# Editing a minibinder against MlpB

Target, MlpB from Weeksellaceae: MDTVWTLVCCRTGHTTQIGELVPSDEVCMVNDAYIDKKQFEVKFDGKTYYGCCEMCKERIPKDATVRMAIDPYSHKQVDKANAVIAVTGNNGEVSYFENKENYAKYVKKQ

Starting minibinder: STILEKALTRIVYNQVREGAHMSDAYEVMKSFLKNNDASPEEQKRLDDLFGKLYKKAKADVAAAG

Here is the predicted structure of the unmutated complex.
């Protein structure tokens, strides 16, 4: 008997859908990639960032370009430490939103 | 996991786009796998896949130029 809950159980944890919100501590902020594991915390300038490898963790304090992003709805700069984060591209690519309202508007337009 | 492989694909692509040599990209992969507690089985599988990921990244970066 092929039950629906069996199929759903087998599917859990296998894919992250485009538009899905993700927790910031499961993102590599240097590569802008969702990784479904807790990433290594990097505290810098009173803020908290996350990296997936030693090189990423070392880069975060040294390179403002990996700490900042452009909100794809408003086209304004956002600090990744304060962002609402969602998967928006292939291979777990994430985007950073200033707030949940911008995220919701962006996903609706897609 | 599929998610680790997807993230590694992005990592290798970014390394190639930034001009990293193959050996540097490989060391980034090893650090990534260590920091994400990849099992010995996952490490071997992704280690074996690295050559293909690097070749694909080279082709993709070339096509984007």
């Amino acid at each position: 008997m092929d039950t629906v809950w069996t199929l759903v159980c087998c599917r859990t944890g296998h894919t992250t859908q485009i538009g899905e919100l993700v927790p910031s501590d499961e993102v590599c902020m240097v590569n802008d990639a969702y990784i479904d594991k807790k990433q290594f915390e990097v505290k810098f300038d009173g803020k908290t960032y996350y990296g997936c490898c030693e090189m990423c963790k070392e880069r975060i304090p040294k390179d403002a370009t990996v700490r900042m992003a452009i909100d794809p709805y408003s086209h304004k700069q956002v600090d990744k430490a304060n962002a609402v984060i969602a998967v928006t591209g292939n291979n777990g690519e994430v985007s950073y939103f200033e707030n949940k309202e911008n995220y919701a508007k962006y996903v609706k337009k897609q | 996991s599929t998610i680790l492989e997807k993230a590694l694909t992005r990592i290798v692509y970014n390394q190639v786009r930034e001009g990293a040599h193959m050996s540097d990209a490989y060391e980034v992969m090893k650090s990534f796998l260590k920091n994400n507690d990849a099992s010995p089985e996952e490490q071997k599988r992704l280690d074996d896949l690295f050559g293909k990921l690097y070749k694909k990244a080279k082709a993709d970066v070339a096509a984007a130029g």

All structures and binding outcomes here come from computation, not from measurement.

## 1. F32Y

Q: What does F32Y, in the binder's helix 2, do?

A: The mutant greatly underperforms the starting design in silico, so the start remains the running best. Binder F32 rests against target I35 and C52, whereas the tyrosine version has no reliable predicted placement. This nonpolar patch may have no room or partner for an added hydroxyl.

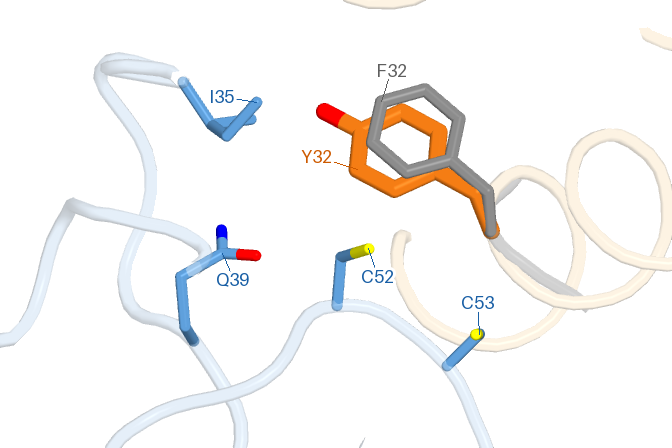
Binder edit F32Y, with the old side chain gray, the new one orange, and target I35, Q39, C52 and C53 blue. The close-ups each come from a single predicted structure, whose polar contacts are dashed; the text goes by what most predictions agree on, which may be fewer bonds.

## 2. N35I

Q: How does N35I, in helix 2, fare?

A: It underperforms by a wide margin in silico. Binder N35 lies against target F40, and the isoleucine's contacts are uncertain. A nonpolar residue might seem suited to an aromatic neighbor, but isoleucine's branching near the backbone may fit poorly.

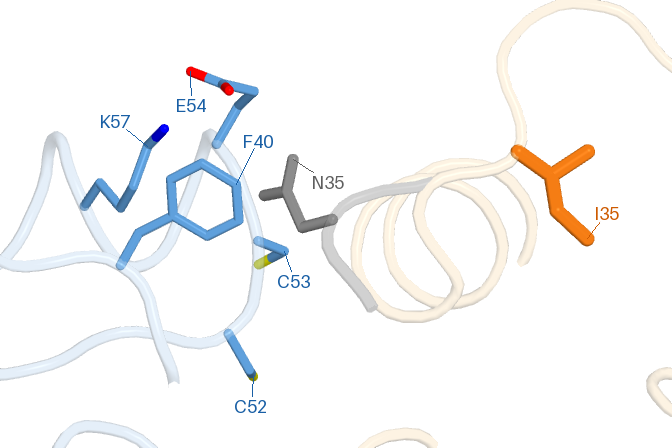
Binder edit N35I, overlaid on the earlier pose, with target F40, C52, C53 and E54.

## 3. S31R

Q: What follows from S31R, in helix 2?

A: This mutant underperforms in silico. Binder S31 touches target C53 and hydrogen-bonds to the backbone of target E54. The arginine cannot be placed with confidence, but it is probably too long to reproduce that close bond.

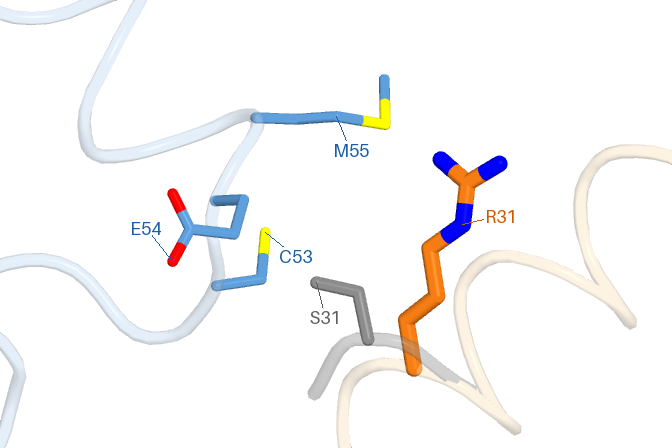
Binder edit S31R beside target C53, E54 and M55.

## 4. A7M

Q: How does A7M, in helix 1, compare with the running best?

A: In silico, it underperforms heavily. Binder A7 sits against target I35, and no dependable pose emerges with methionine. Alanine's methyl group likely permits a close approach that a longer side chain obstructs.

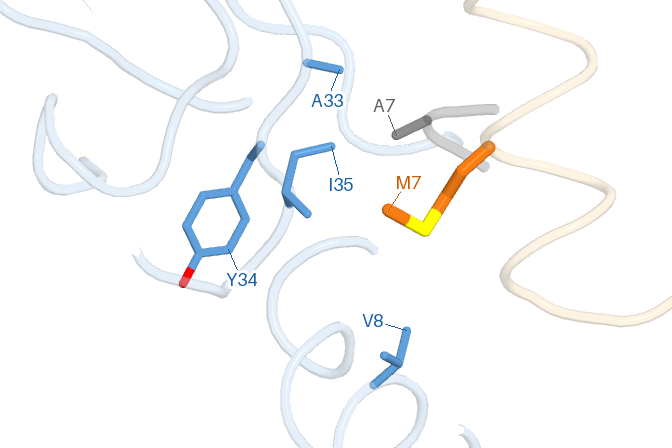
Binder edit A7M with target V8, A33, Y34 and I35.

## 5. S31I

Q: What about S31I, in helix 2?

A: The mutant sharply underperforms in silico. Its placement is unresolved, but isoleucine has no hydroxyl to replace serine's bond to the backbone of target E54. Together with S31R, this suggests a preference for a small polar side chain.

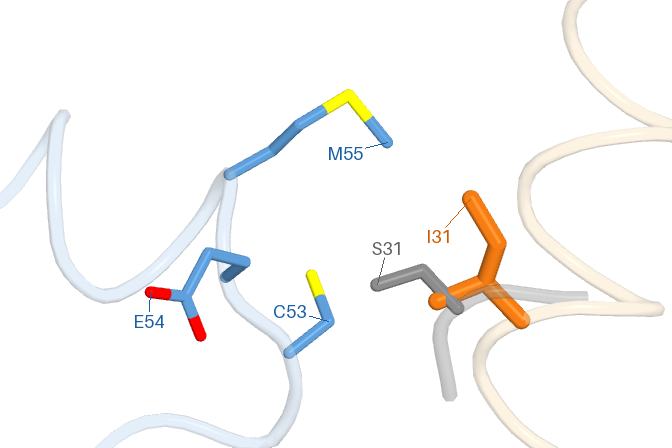
Binder edit S31I near target C53, E54 and M55.

## 6. L4Y, E18D, F32H

Q: What happens when L4Y and E18D in helix 1 join F32H in helix 2?

A: The combination underperforms greatly in silico. In the running best, binder L4 grazes target I35, binder E18 forms a salt bridge with target R59, and binder F32 covers target I35 and C52. The new contacts are uncertain. Aspartate's shorter reach or histidine's polarity could matter, but no edit is isolated.

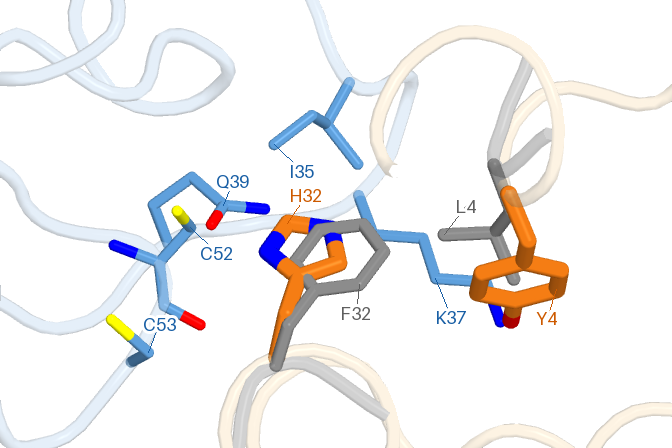
Binder edits F32H and L4Y, overlaid on the earlier pose, with target I35, K37, Q39 and C52.

## 7. I11L, V28Q, N36A

Q: How do I11L in helix 1 and V28Q and N36A in helix 2 fare together?

A: They underperform by a large margin in silico. Binder I11 and V28 originally meet target N31 and M55, respectively. Binder N36 hydrogen-bonds to target Q39, to the target C52 backbone and, through its own backbone, to target K37. Alanine cannot make side-chain hydrogen bonds, though with combined edits and an unsettled pose, that is only one possible cause.

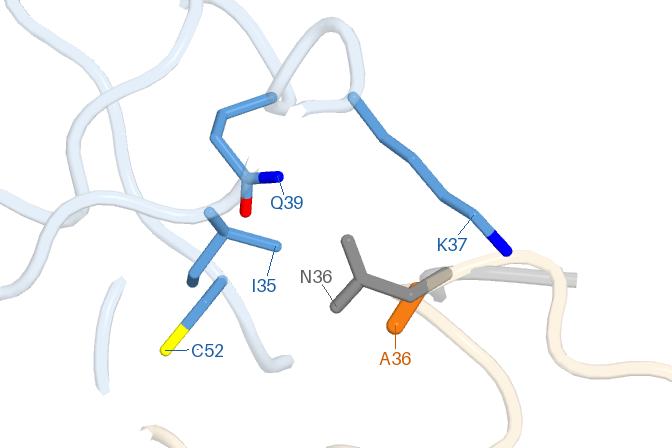
Binder edit N36A, overlaid on the earlier pose, with target I35, K37, Q39 and C52.

## 8. N14A

Q: What is the effect of N14A, in helix 1?

A: The mutant underperforms steeply in silico. Binder N14 hydrogen-bonds to target N31, and without its amide the model finds no convincing arrangement. That bond may help hold helix 1 in position.

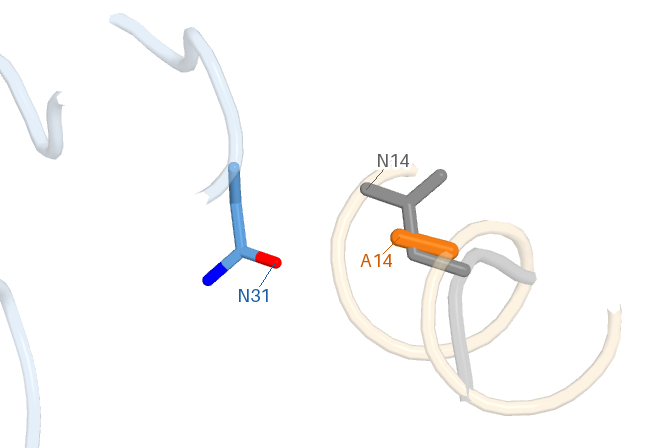
Binder edit N14A beside target N31.

## 9. I3T, T9I, E18M

Q: What comes of I3T, T9I and E18M, all in helix 1?

A: The trio underperforms in silico. Beforehand, binder I3 leans on target I35 and D36, binder T9 brushes target N91, and binder E18 pairs with target R59. The mutant's contacts are unresolved. Losing the charge pair or some nonpolar surface could contribute, but the effects cannot be separated.

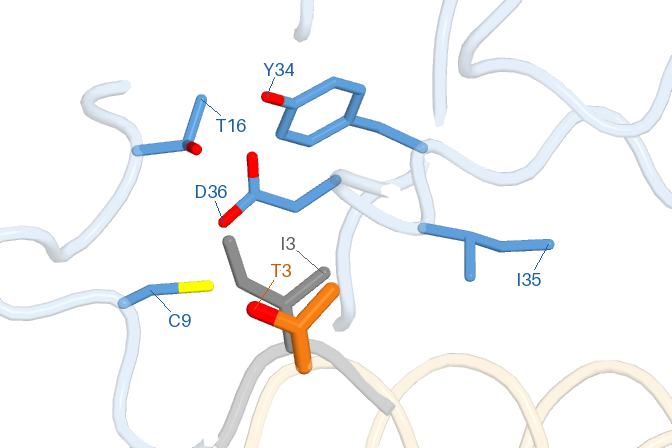
Binder edit I3T with target Y34, I35 and D36.

## 10. K6R, V28A, D37G

Q: How does the design respond to K6R in helix 1, V28A in helix 2 and D37G in a loop?

A: It underperforms severely in silico. Before editing, binder K6 contacts target N91, binder V28 meets target M55, and binder D37 skims target K37. No trustworthy pose results. Alanine might cover the methionine less well and glycine might loosen the loop, but any of the edits could be responsible.

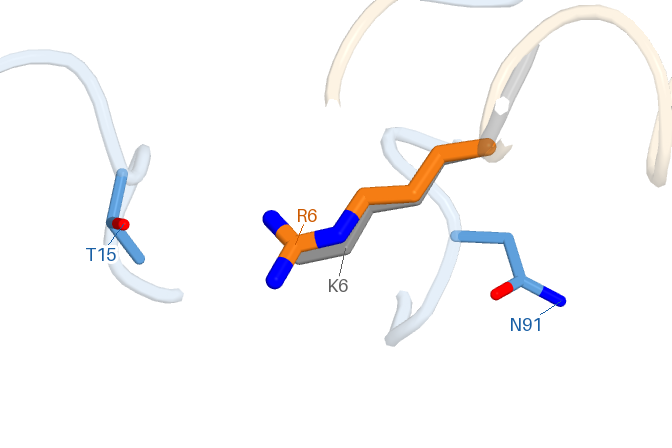
Binder edit K6R near target T15 and N91.

## 11. N35H

Q: What does N35H, in helix 2, do?

A: The mutant outperforms the starting design in silico and becomes the running best, carrying N35H forward. Like the asparagine, binder H35 lies against target F40, so no new partner explains the gain. Histidine is flat and polar like an amide, and its ring may suit the phenylalanine better than either asparagine or isoleucine does.

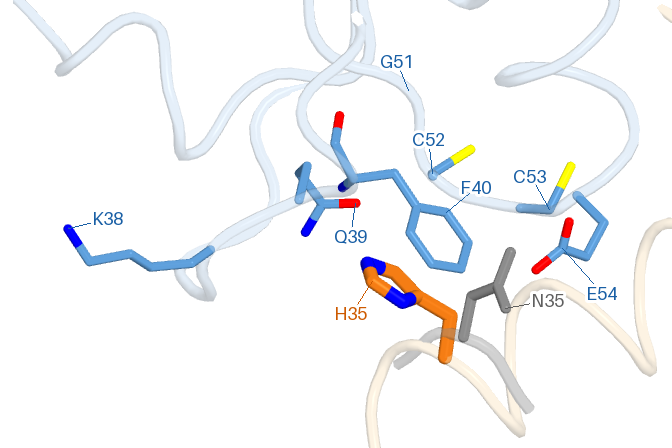
Binder edit N35H with target Q39, F40, C52 and C53.

## 12. F32Y

Q: With N35H in place, how does F32Y in helix 2 fare?

A: It again underperforms greatly in silico. Binder F32 still rests on target I35 and C52 in the running best, while the tyrosine mutant cannot be reliably positioned. The repeat supports the inference that a hydroxyl is unwelcome here.

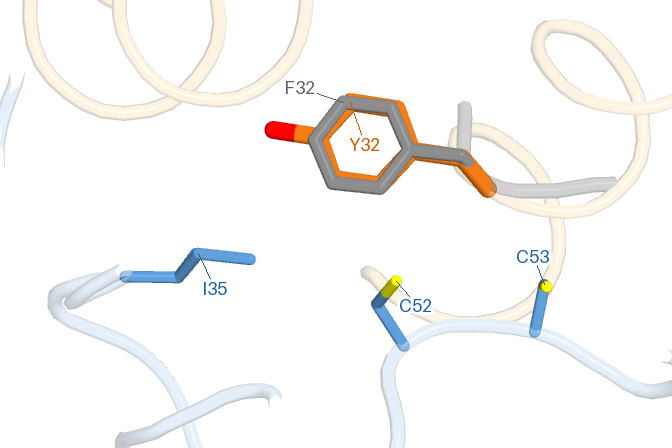
Binder edit F32Y beside target I35, C52 and C53.

## 13. R10Y, I11F, D37W

Q: What happens with R10Y and I11F in helix 1, plus D37W in the loop?

A: In silico, this mutant underperforms by far. Binder R10 hydrogen-bonds to the backbones of target N31 and D32, lies along target A33 and N91, and forms a salt bridge with target E93. Binder I11 touches target N31, and binder D37 only grazes target K37. The new contacts are uncertain. Tyrosine cannot supply arginine's charge, although the other bulky rings may also interfere.

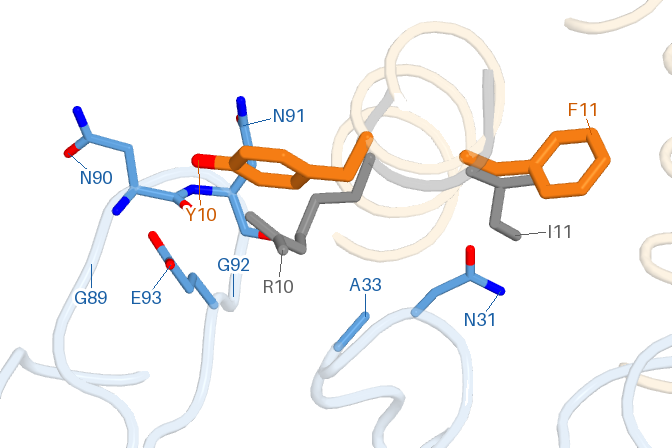
Binder edits R10Y and I11F, overlaid on the earlier pose, with target N31, A33, N91 and E93.

## 14. I3V, A7V, R10M

Q: How do I3V, A7V and R10M, all in helix 1, compare with the running best?

A: Together they underperform heavily in silico. Binder I3 and A7 both contact target I35 beforehand, and binder R10 makes its hydrogen bonds and salt bridge. The mutant has no settled pose. Methionine cannot replace that polar network, and valine may crowd binder position 7, but neither explanation is tested alone.

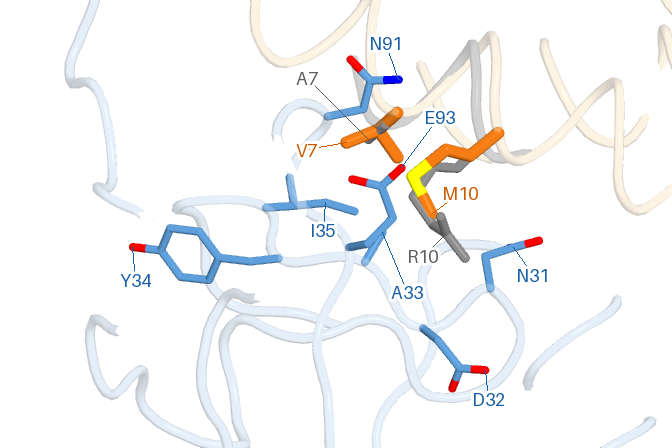
Binder edits R10M and A7V with target N31, D32, I35 and E93.

## 15. A7M

Q: What does A7M, in helix 1, do alongside N35H?

A: Once more, it underperforms by a wide margin in silico. The contact between binder A7 and target I35 gives way to an uncertain placement. Crowding remains a plausible cause.

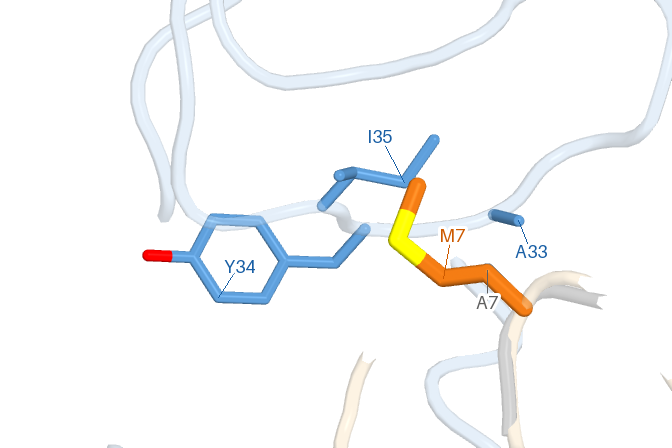
Binder edit A7M, overlaid on the earlier pose, with target A33, Y34 and I35.

## 16. I3V, L33A, D37S

Q: What comes of I3V in helix 1, L33A in helix 2 and D37S in the loop?

A: The mutant greatly outperforms the running best in silico, and all three edits are kept. Binder V3 retains the contacts with target I35 and D36 and adds target Y34. Binder position 33 has no lasting target contact before or after, and binder S37, like the aspartate, merely brushes target K37. The unedited binder S31 gains contact with target M55. Smaller side chains may let the helices settle differently, but no single edit can take the credit.

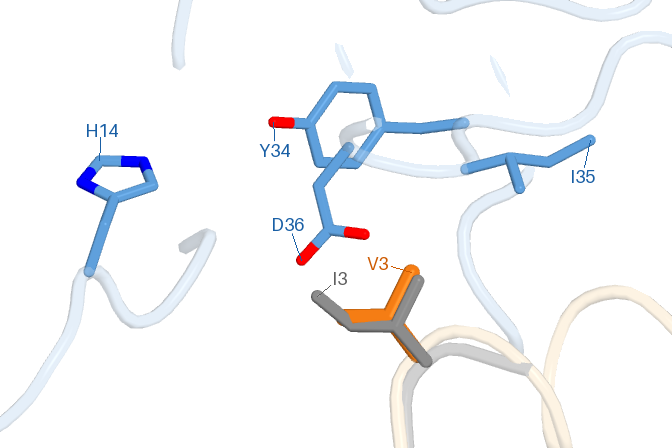
Binder edit I3V with target H14, Y34, I35 and D36.

## The resulting design

Mutant 16 is the overall best. It carries I3V, L33A, N35H and D37S, far outperforms the start in silico, and has a confidently predicted interface.

Final sequence: STVLEKALTRIVYNQVREGAHMSDAYEVMKSFAKHNSASPEEQKRLDDLFGKLYKKAKADVAAAG

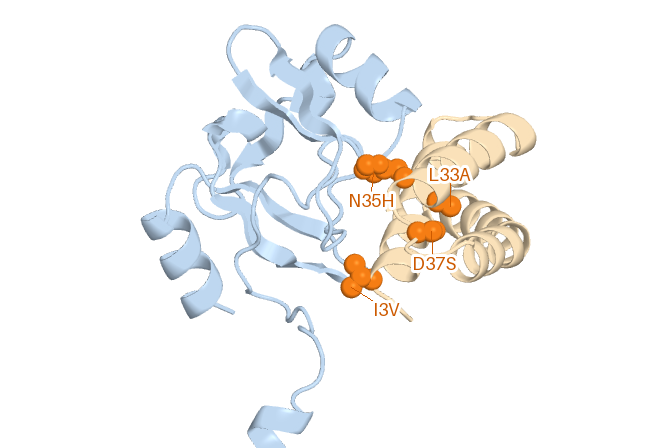
The whole final complex, with the target pale blue, the binder pale orange, and side chains that differ from the start as orange spheres.

## What MlpB wants from a binder

Around target I35, the predictions favor closely fitted nonpolar side chains: alanine at binder position 7 and phenylalanine at 32. Valine suits binder position 3, though its gain appears only alongside L33A and D37S. Against target F40, histidine is the preferred residue of those tried at binder position 35.

The predictions also favor keeping the polar anchors: the amide of binder N14 for target N31, and the small hydroxyl side chain of binder S31 for the target E54 backbone. Binder R10 and E18 offer complementary charges to target E93 and R59, binder N36 hydrogen-bonds around target Q39, and binder V28 gives target M55 a nonpolar partner. Support for these four is less direct, since they are edited only in combinations.

The modelled outcomes argue against methionine at binder position 7, alanine at 14, arginine or isoleucine at 31, tyrosine at 32 and isoleucine at 35.